Q: The target is the divalent-cation tolerance protein CutA from a Marinimicrobia bacterium: MNPVIFFTTVENKRKAQSIGNHLVKNRLAACVNIISNIESIYHWKDQLQQDTEFLLMIKSDASKKENIQKIFDNYHPYDLPELIMVTIDDGSIEYLEWMKQNLSKEMDE

The starting minibinder is: DNASGLSEAELAANRKAYLAEGKVLSAKAKKAIKTGDSDEMRKAIKELDVLLNMMYADGDDTKVMKKLNDDLEALLHEMLTILEKQ

Here is the predicted structure of the unmutated complex.
Amino acid sequence: MNPVIFFTTVENKRKAQSIGNHLVKNRLAACVNIISNIESIYHWKDQLQQDTEFLLMIKSDASKKENIQKIFDNYHPYDLPELIMVTIDDGSIEYLEWMKQNLSKEMDE
Amino acid sequence: DNASGLSEAELAANRKAYLAEGKVLSAKAKKAIKTGDSDEMRKAIKELDVLLNMMYADGDDTKVMKKLNDDLEALLHEMLTILEKQ
């Protein structure tokens, strides 16, 4: 297992929950944390933007990236969705093993 | 909680409209699943998402709206699963 965190942002809590639930139920993530009410400051088409958004921390395996991208292609609300991957270099053995077990199971059904 | 500021009469009227639209979109989604038509599934996902967002914004906590929400989410996620495996 190559443990990673994927990051994305969405516009509201319902959408964050919908994506997060889908990822966990389909074994594309072991856990999704939803951080509410982040402030995003960035340029878009040369205009400074400031938005309130929701951040998803998607604890997963690097092998899941392509399938997560497919979900985003079909369901993410933004034209240019964030999909950033950060490697987990280390963690508690028990937690990383829990992640591995949850990501290795077949989807229920 | 989404306190929409809507009156009970407005919530009831919207509830009626959401049930009617939900029935139409459910049939569309089920047809797209049955035929395996990926373009129709993508269209149905977008339409279901719009309806779900409107229902969320109203904050109607009635059992009938919770059931409608769950039924529509299940169809939306079923189509996403099919599209992911293509």

A: All structures and binding effects here are computed predictions, untested by experiment.

Q: What happens on changing the binder's glutamate 84 to methionine, in helix 3?

A: Predicted affinity increases, and this variant becomes the template. Methionine keeps the glutamate's backbone hydrogen bond to target Lys70 and its packing against Ile71, while also resting against Asn67 and Lys70. A flexible, nonpolar side chain probably suits this patch better than a charged one.

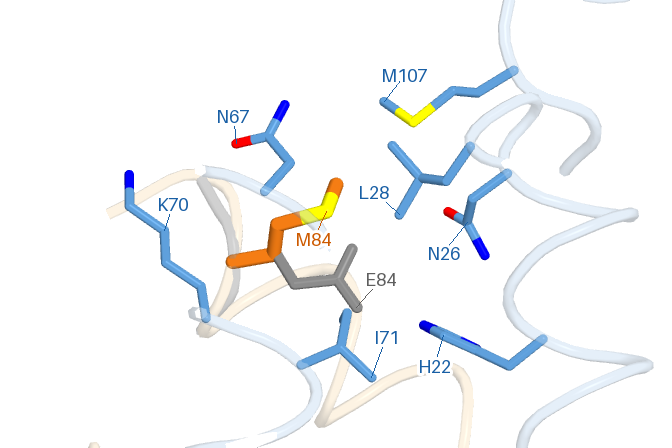
Glutamate 84 to methionine, with the old side chain gray, the new one orange, and target residues including Asn67, Lys70 and Ile71 blue. Only one of the repeated predictions is pictured each time, with dashes for its possible hydrogen bonds; only those that persist from model to model count as bonds in the text.

Q: What about tyrosine 56 to tryptophan in helix 2, with leucine 76 to isoleucine in helix 3?

A: The pair outperforms the template in silico, and both changes carry forward. Position 56 still lies against target Arg14, and 76 against Tyr75. Binder His77 leaves target Ser18 for Lys25 and Asn26. Tryptophan's broader ring may cover the arginine better, but neither change can be credited alone.

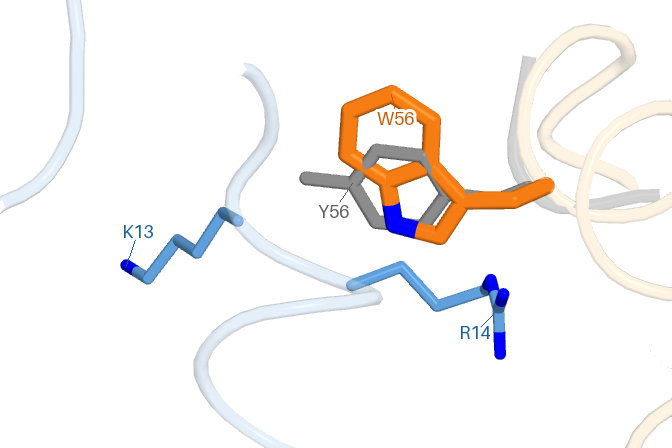
Tyrosine 56 to tryptophan, beside target Lys13 and Arg14.

Q: And arginine 42 to alanine with asparagine 53 to phenylalanine, both in helix 2?

A: Predicted affinity falls sharply. Alanine loses the hydrogen bond to target Asn74, and phenylalanine only grazes Asn12 and Arg14, where asparagine hydrogen-bonds to Arg14. The binder shifts, and its His77 loses the bond to target Asn26. Removing polar anchors at either position could be responsible.

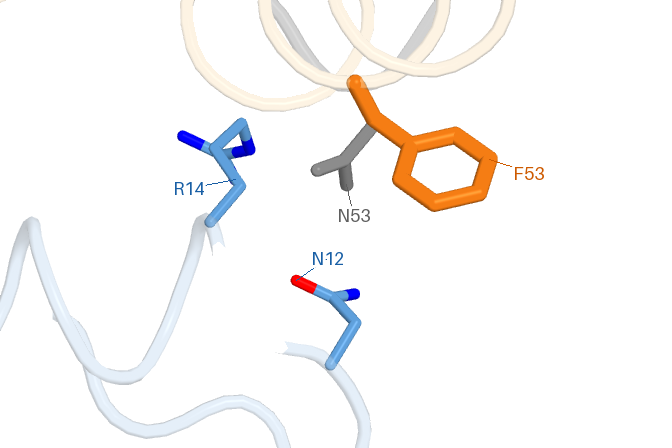
Asparagine 53 to phenylalanine, near target Asn12 and Arg14.

Q: How does asparagine 53 to aspartate fare alone?

A: Predicted affinity is essentially unchanged, so the template stays. The hydrogen bond to target Arg14 becomes a salt bridge. The cost of stripping water from the new charge may offset the attraction.

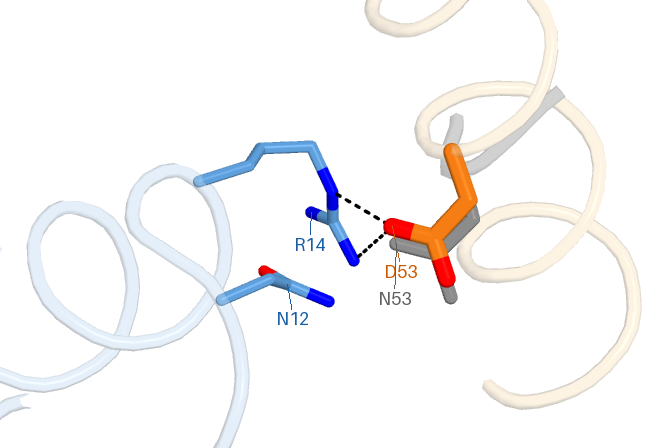
Asparagine 53 to aspartate, near target Asn12 and Arg14.

Q: What does histidine 77 to asparagine do in helix 3?

A: It performs about level with the template in silico and is not kept. Asparagine preserves the hydrogen bonds to target His22 and Asn26 and the packing on His22, but loses touch with Lys25. The histidine ring seems dispensable.

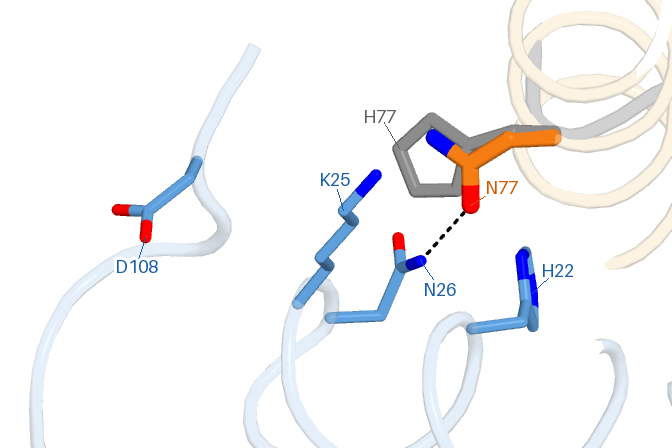
Histidine 77 to asparagine, with target His22, Lys25 and Asn26.

Q: Suppose isoleucine 45 to tyrosine in helix 2 joins glutamate 73 to asparagine, histidine 77 to phenylalanine and leucine 83 to phenylalanine in helix 3?

A: That variant underperforms badly in silico, with no reliable placement on the target. In the template, Ile45 and Leu83 lean on target Tyr75 and Asn74 respectively, Glu73 pairs with target Arg14, and His77 supplies hydrogen bonds. Added bulk or lost polar partners could each be at fault.

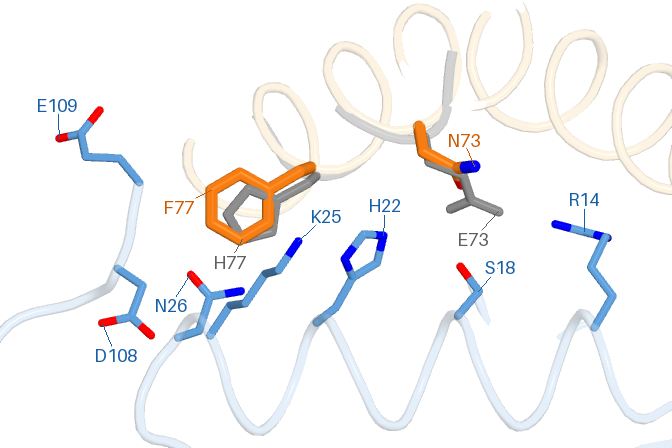
Histidine 77 to phenylalanine and glutamate 73 to asparagine, with target Arg14, Ser18, His22 and Asn26.

Q: What comes of tyrosine 18 to arginine, asparagine 53 to aspartate, histidine 77 to asparagine and threonine 81 to lysine?

A: Predicted affinity rises, and all four enter the template. Asp53 forms salt bridges with target Arg14 and Lys15, while Asn77 retains the histidine's hydrogen bonds. In helix 3, Lys81 packs against target Asn26 in place of threonine's hydrogen bond. Binder position 18, in helix 1, makes no lasting contact before or after. Elsewhere, binder Glu73 and Ile76 gain contact with target His22, and Leu80 with Ile71. Since the changes at 53 and 77 are neutral individually, the gain may come from the other two or from the combination.

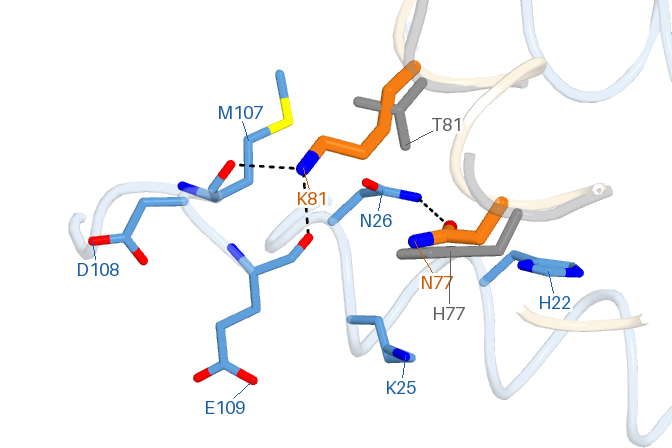
Histidine 77 to asparagine and threonine 81 to lysine, with target His22, Lys25 and Asn26.

Q: How about tryptophan 56 to glutamate with glutamate 73 to leucine?

A: Predicted affinity decreases steeply, and the binding arrangement becomes uncertain. The changes remove both the ring lying against target Arg14 and a carboxylate that engages Arg14, Ser18 and His22. A poorer grip on that arginine is a plausible cause.

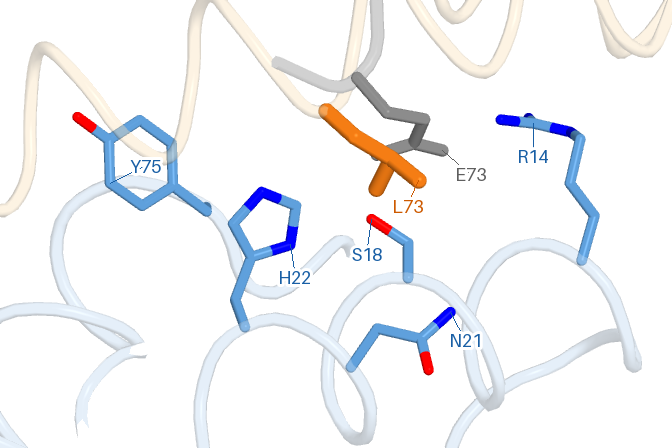
Glutamate 73 to leucine, with target Arg14, Ser18 and His22.

Q: And leucine 80 to tyrosine, in helix 3?

A: It underperforms the template by a wide margin in silico. Tyrosine touches the same target residues as leucine, namely His22, Ile71, Asn74 and Tyr75, and binder Met84 gains contact with target Asn26. The contacts don't explain the loss, though a larger ring with a hydroxyl may fit poorly.

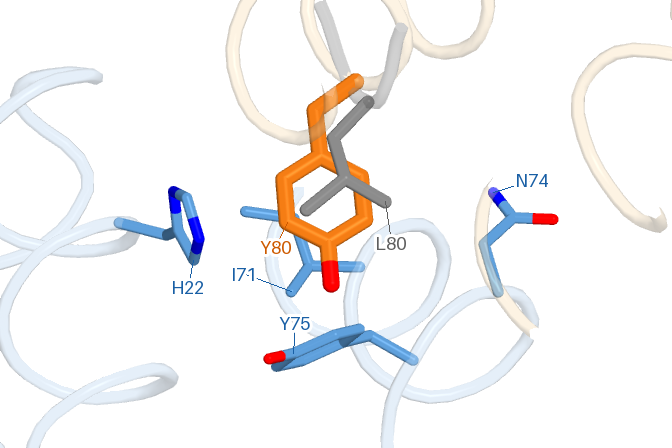
Leucine 80 to tyrosine, among target His22, Ile71, Asn74 and Tyr75.

Q: What follows from isoleucine 45 to alanine, aspartate 53 to glutamate, tryptophan 56 to lysine and lysine 81 to glutamate?

A: There is a large fall in predicted affinity, and no dependable model of the complex. The original side chains meet target Tyr75, Arg14, Lys15 and Asn26. Alanine offers less packing surface, and Lys56 could repel target Arg14, but the effects cannot be separated.

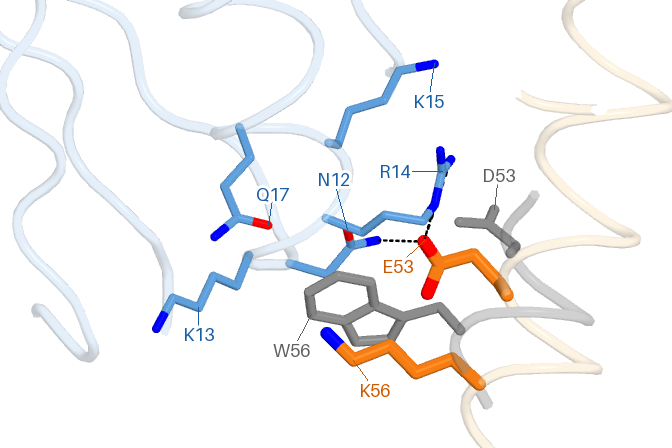
Aspartate 53 to glutamate and tryptophan 56 to lysine, near target Arg14 and Lys15.

Q: What about lysine 81 to alanine?

A: Predicted affinity holds roughly steady, and the template keeps lysine. Alanine only brushes target Asn26, while binder Asn77 picks up contact with target Lys25. The lysine's packing apparently contributes little.

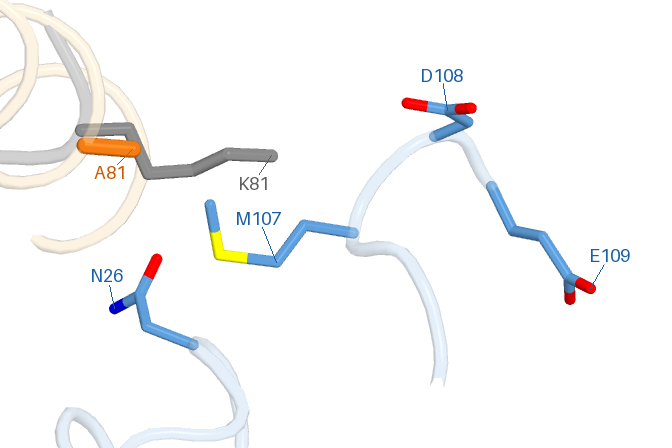
Lysine 81 to alanine, near target Asn26 and Met107.

Q: And asparagine 77 to glutamine together with leucine 80 to tyrosine?

A: This variant greatly underperforms in silico. Gln77 keeps the hydrogen bonds to target His22 and Asn26 but moves its packing from His22 to Lys25. Tyr80 lacks leucine's contact with target Asn74. Tyrosine is the likelier culprit, given its similar effect alone.

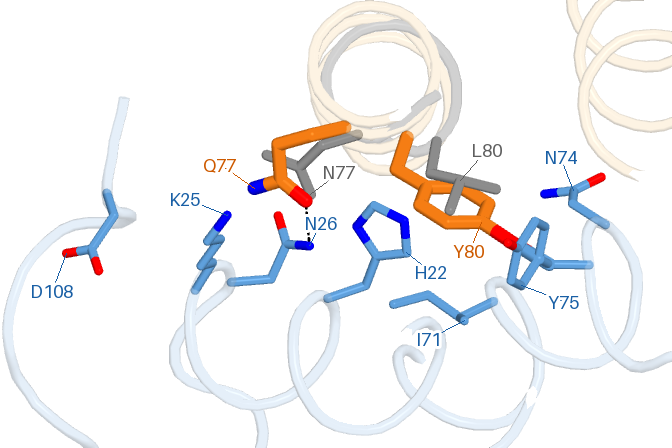
Leucine 80 to tyrosine and asparagine 77 to glutamine, with target His22, Lys25, Asn26 and Tyr75.

Q: How do valine 50 to alanine, tryptophan 56 to serine, isoleucine 76 to leucine and asparagine 77 to aspartate fare?

A: Predicted affinity falls far below the template's. Ser56 loses contact with target Arg14, and Asp77 trades the bond to target Asn26 for a salt bridge with Lys25. Leu76 keeps the same partners, and position 50 in helix 2 stays off the interface. Binder Glu73 also loses its bridge to Arg14, and Asp49 its hydrogen bond to target Tyr75. Disruption around Arg14 may outweigh the new charge pair.

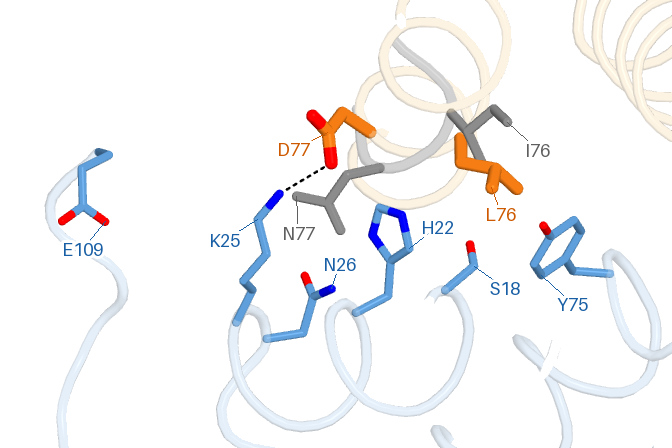
Asparagine 77 to aspartate and isoleucine 76 to leucine, with target His22, Lys25, Asn26 and Tyr75.

Q: What does leucine 52 to phenylalanine do in helix 2?

A: Predicted affinity decreases. Phenylalanine still rests on target Arg14, but binder Glu73 loses its salt bridge there, and binder Asp49 lets go of target Tyr75. The bulkier ring may push neighboring contacts apart.

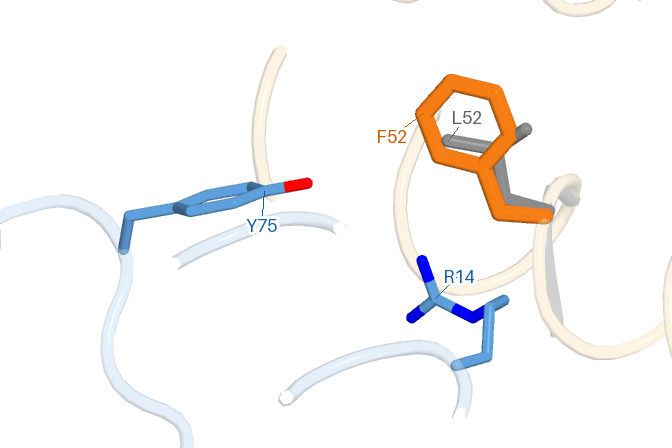
Leucine 52 to phenylalanine, beside target Arg14 and Tyr75.

Q: What about leucine 80 to glutamine?

A: It underperforms in silico. Of leucine's target partners, glutamine retains only Ile71. Binder Asn77 also loses its hydrogen bond to target His22, and Leu83 its packing against Asn74. A polar amide seems a poor substitute for branched hydrocarbon here.

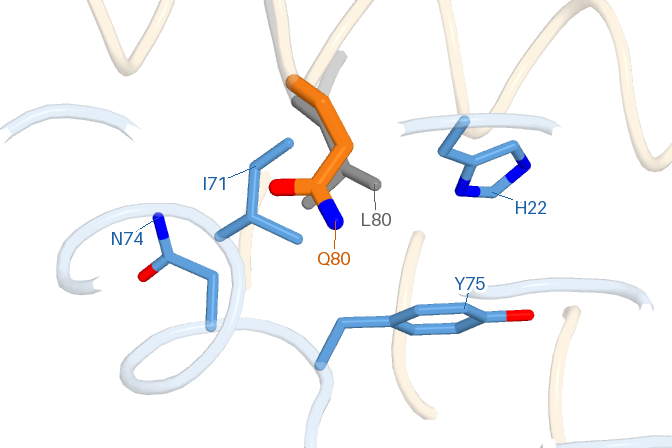
Leucine 80 to glutamine, among target His22, Ile71, Asn74 and Tyr75.

Q: And tryptophan 56 to glutamine and aspartate 58 to glutamate in helix 2, with isoleucine 76 to methionine and methionine 79 to leucine in helix 3?

A: Predicted affinity decreases greatly. Met76 and Leu79 add packing against target Ile71 and Asn74 respectively, and position 58 remains without a steady partner. However, Gln56 loses contact with target Arg14, binder Glu73 loses its bridge there, and Asp49 parts from target Tyr75. Binder Asp53 also sits near the like charge of target Glu11. These costs appear to exceed any benefit from the new packing.

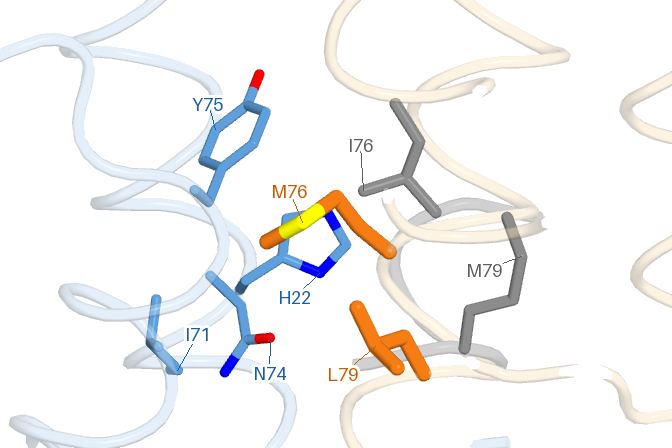
Isoleucine 76 to methionine and methionine 79 to leucine, with target His22, Ile71, Asn74 and Tyr75.

Q: Which design is best overall?

A: The template carrying Arg18, Asp53, Trp56, Ile76, Asn77, Lys81 and Met84 far outperforms the start in silico, with a confidently predicted interface: DNASGLSEAELAANRKARLAEGKVLSAKAKKAIKTGDSDEMRKAIKELDVLLDMMWADGDDTKVMKKLNDDLEALINEMLKILMKQ

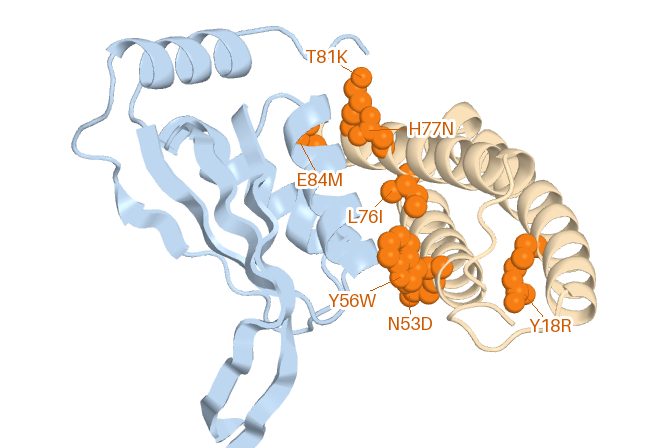
The final complex, with the target pale blue, the binder pale orange, and side chains that differ from the start as orange spheres.

Q: What does this target want from a binder?

A: The predictions favor using helices 2 and 3 to surround target Arg14 with acids at binder positions 49, 53 and 73, leucine at 52 and an aromatic ring at 56. The acids at 49 and 53 also reach target Lys15. Every variant lacking the ring or Glu73 fares far worse, although each carries other changes too.

Across target His22, Ile71, Asn74 and Tyr75, the favored binder side chains are aliphatic: Ile45, Ile76, Leu83 and, with the clearest evidence, Leu80. Met84, the only change to raise predicted affinity alone, extends this packing to target Leu28, Asn67 and Met107 in the final model. Binder Arg42 hydrogen-bonds to target Asn74, and histidine or asparagine at 77 to His22 and Asn26, while position 81 tolerates alanine.

The predictions argue against tyrosine or glutamine at 80, phenylalanine at 52, and adding contacts elsewhere at the expense of those around target Arg14 and Tyr75.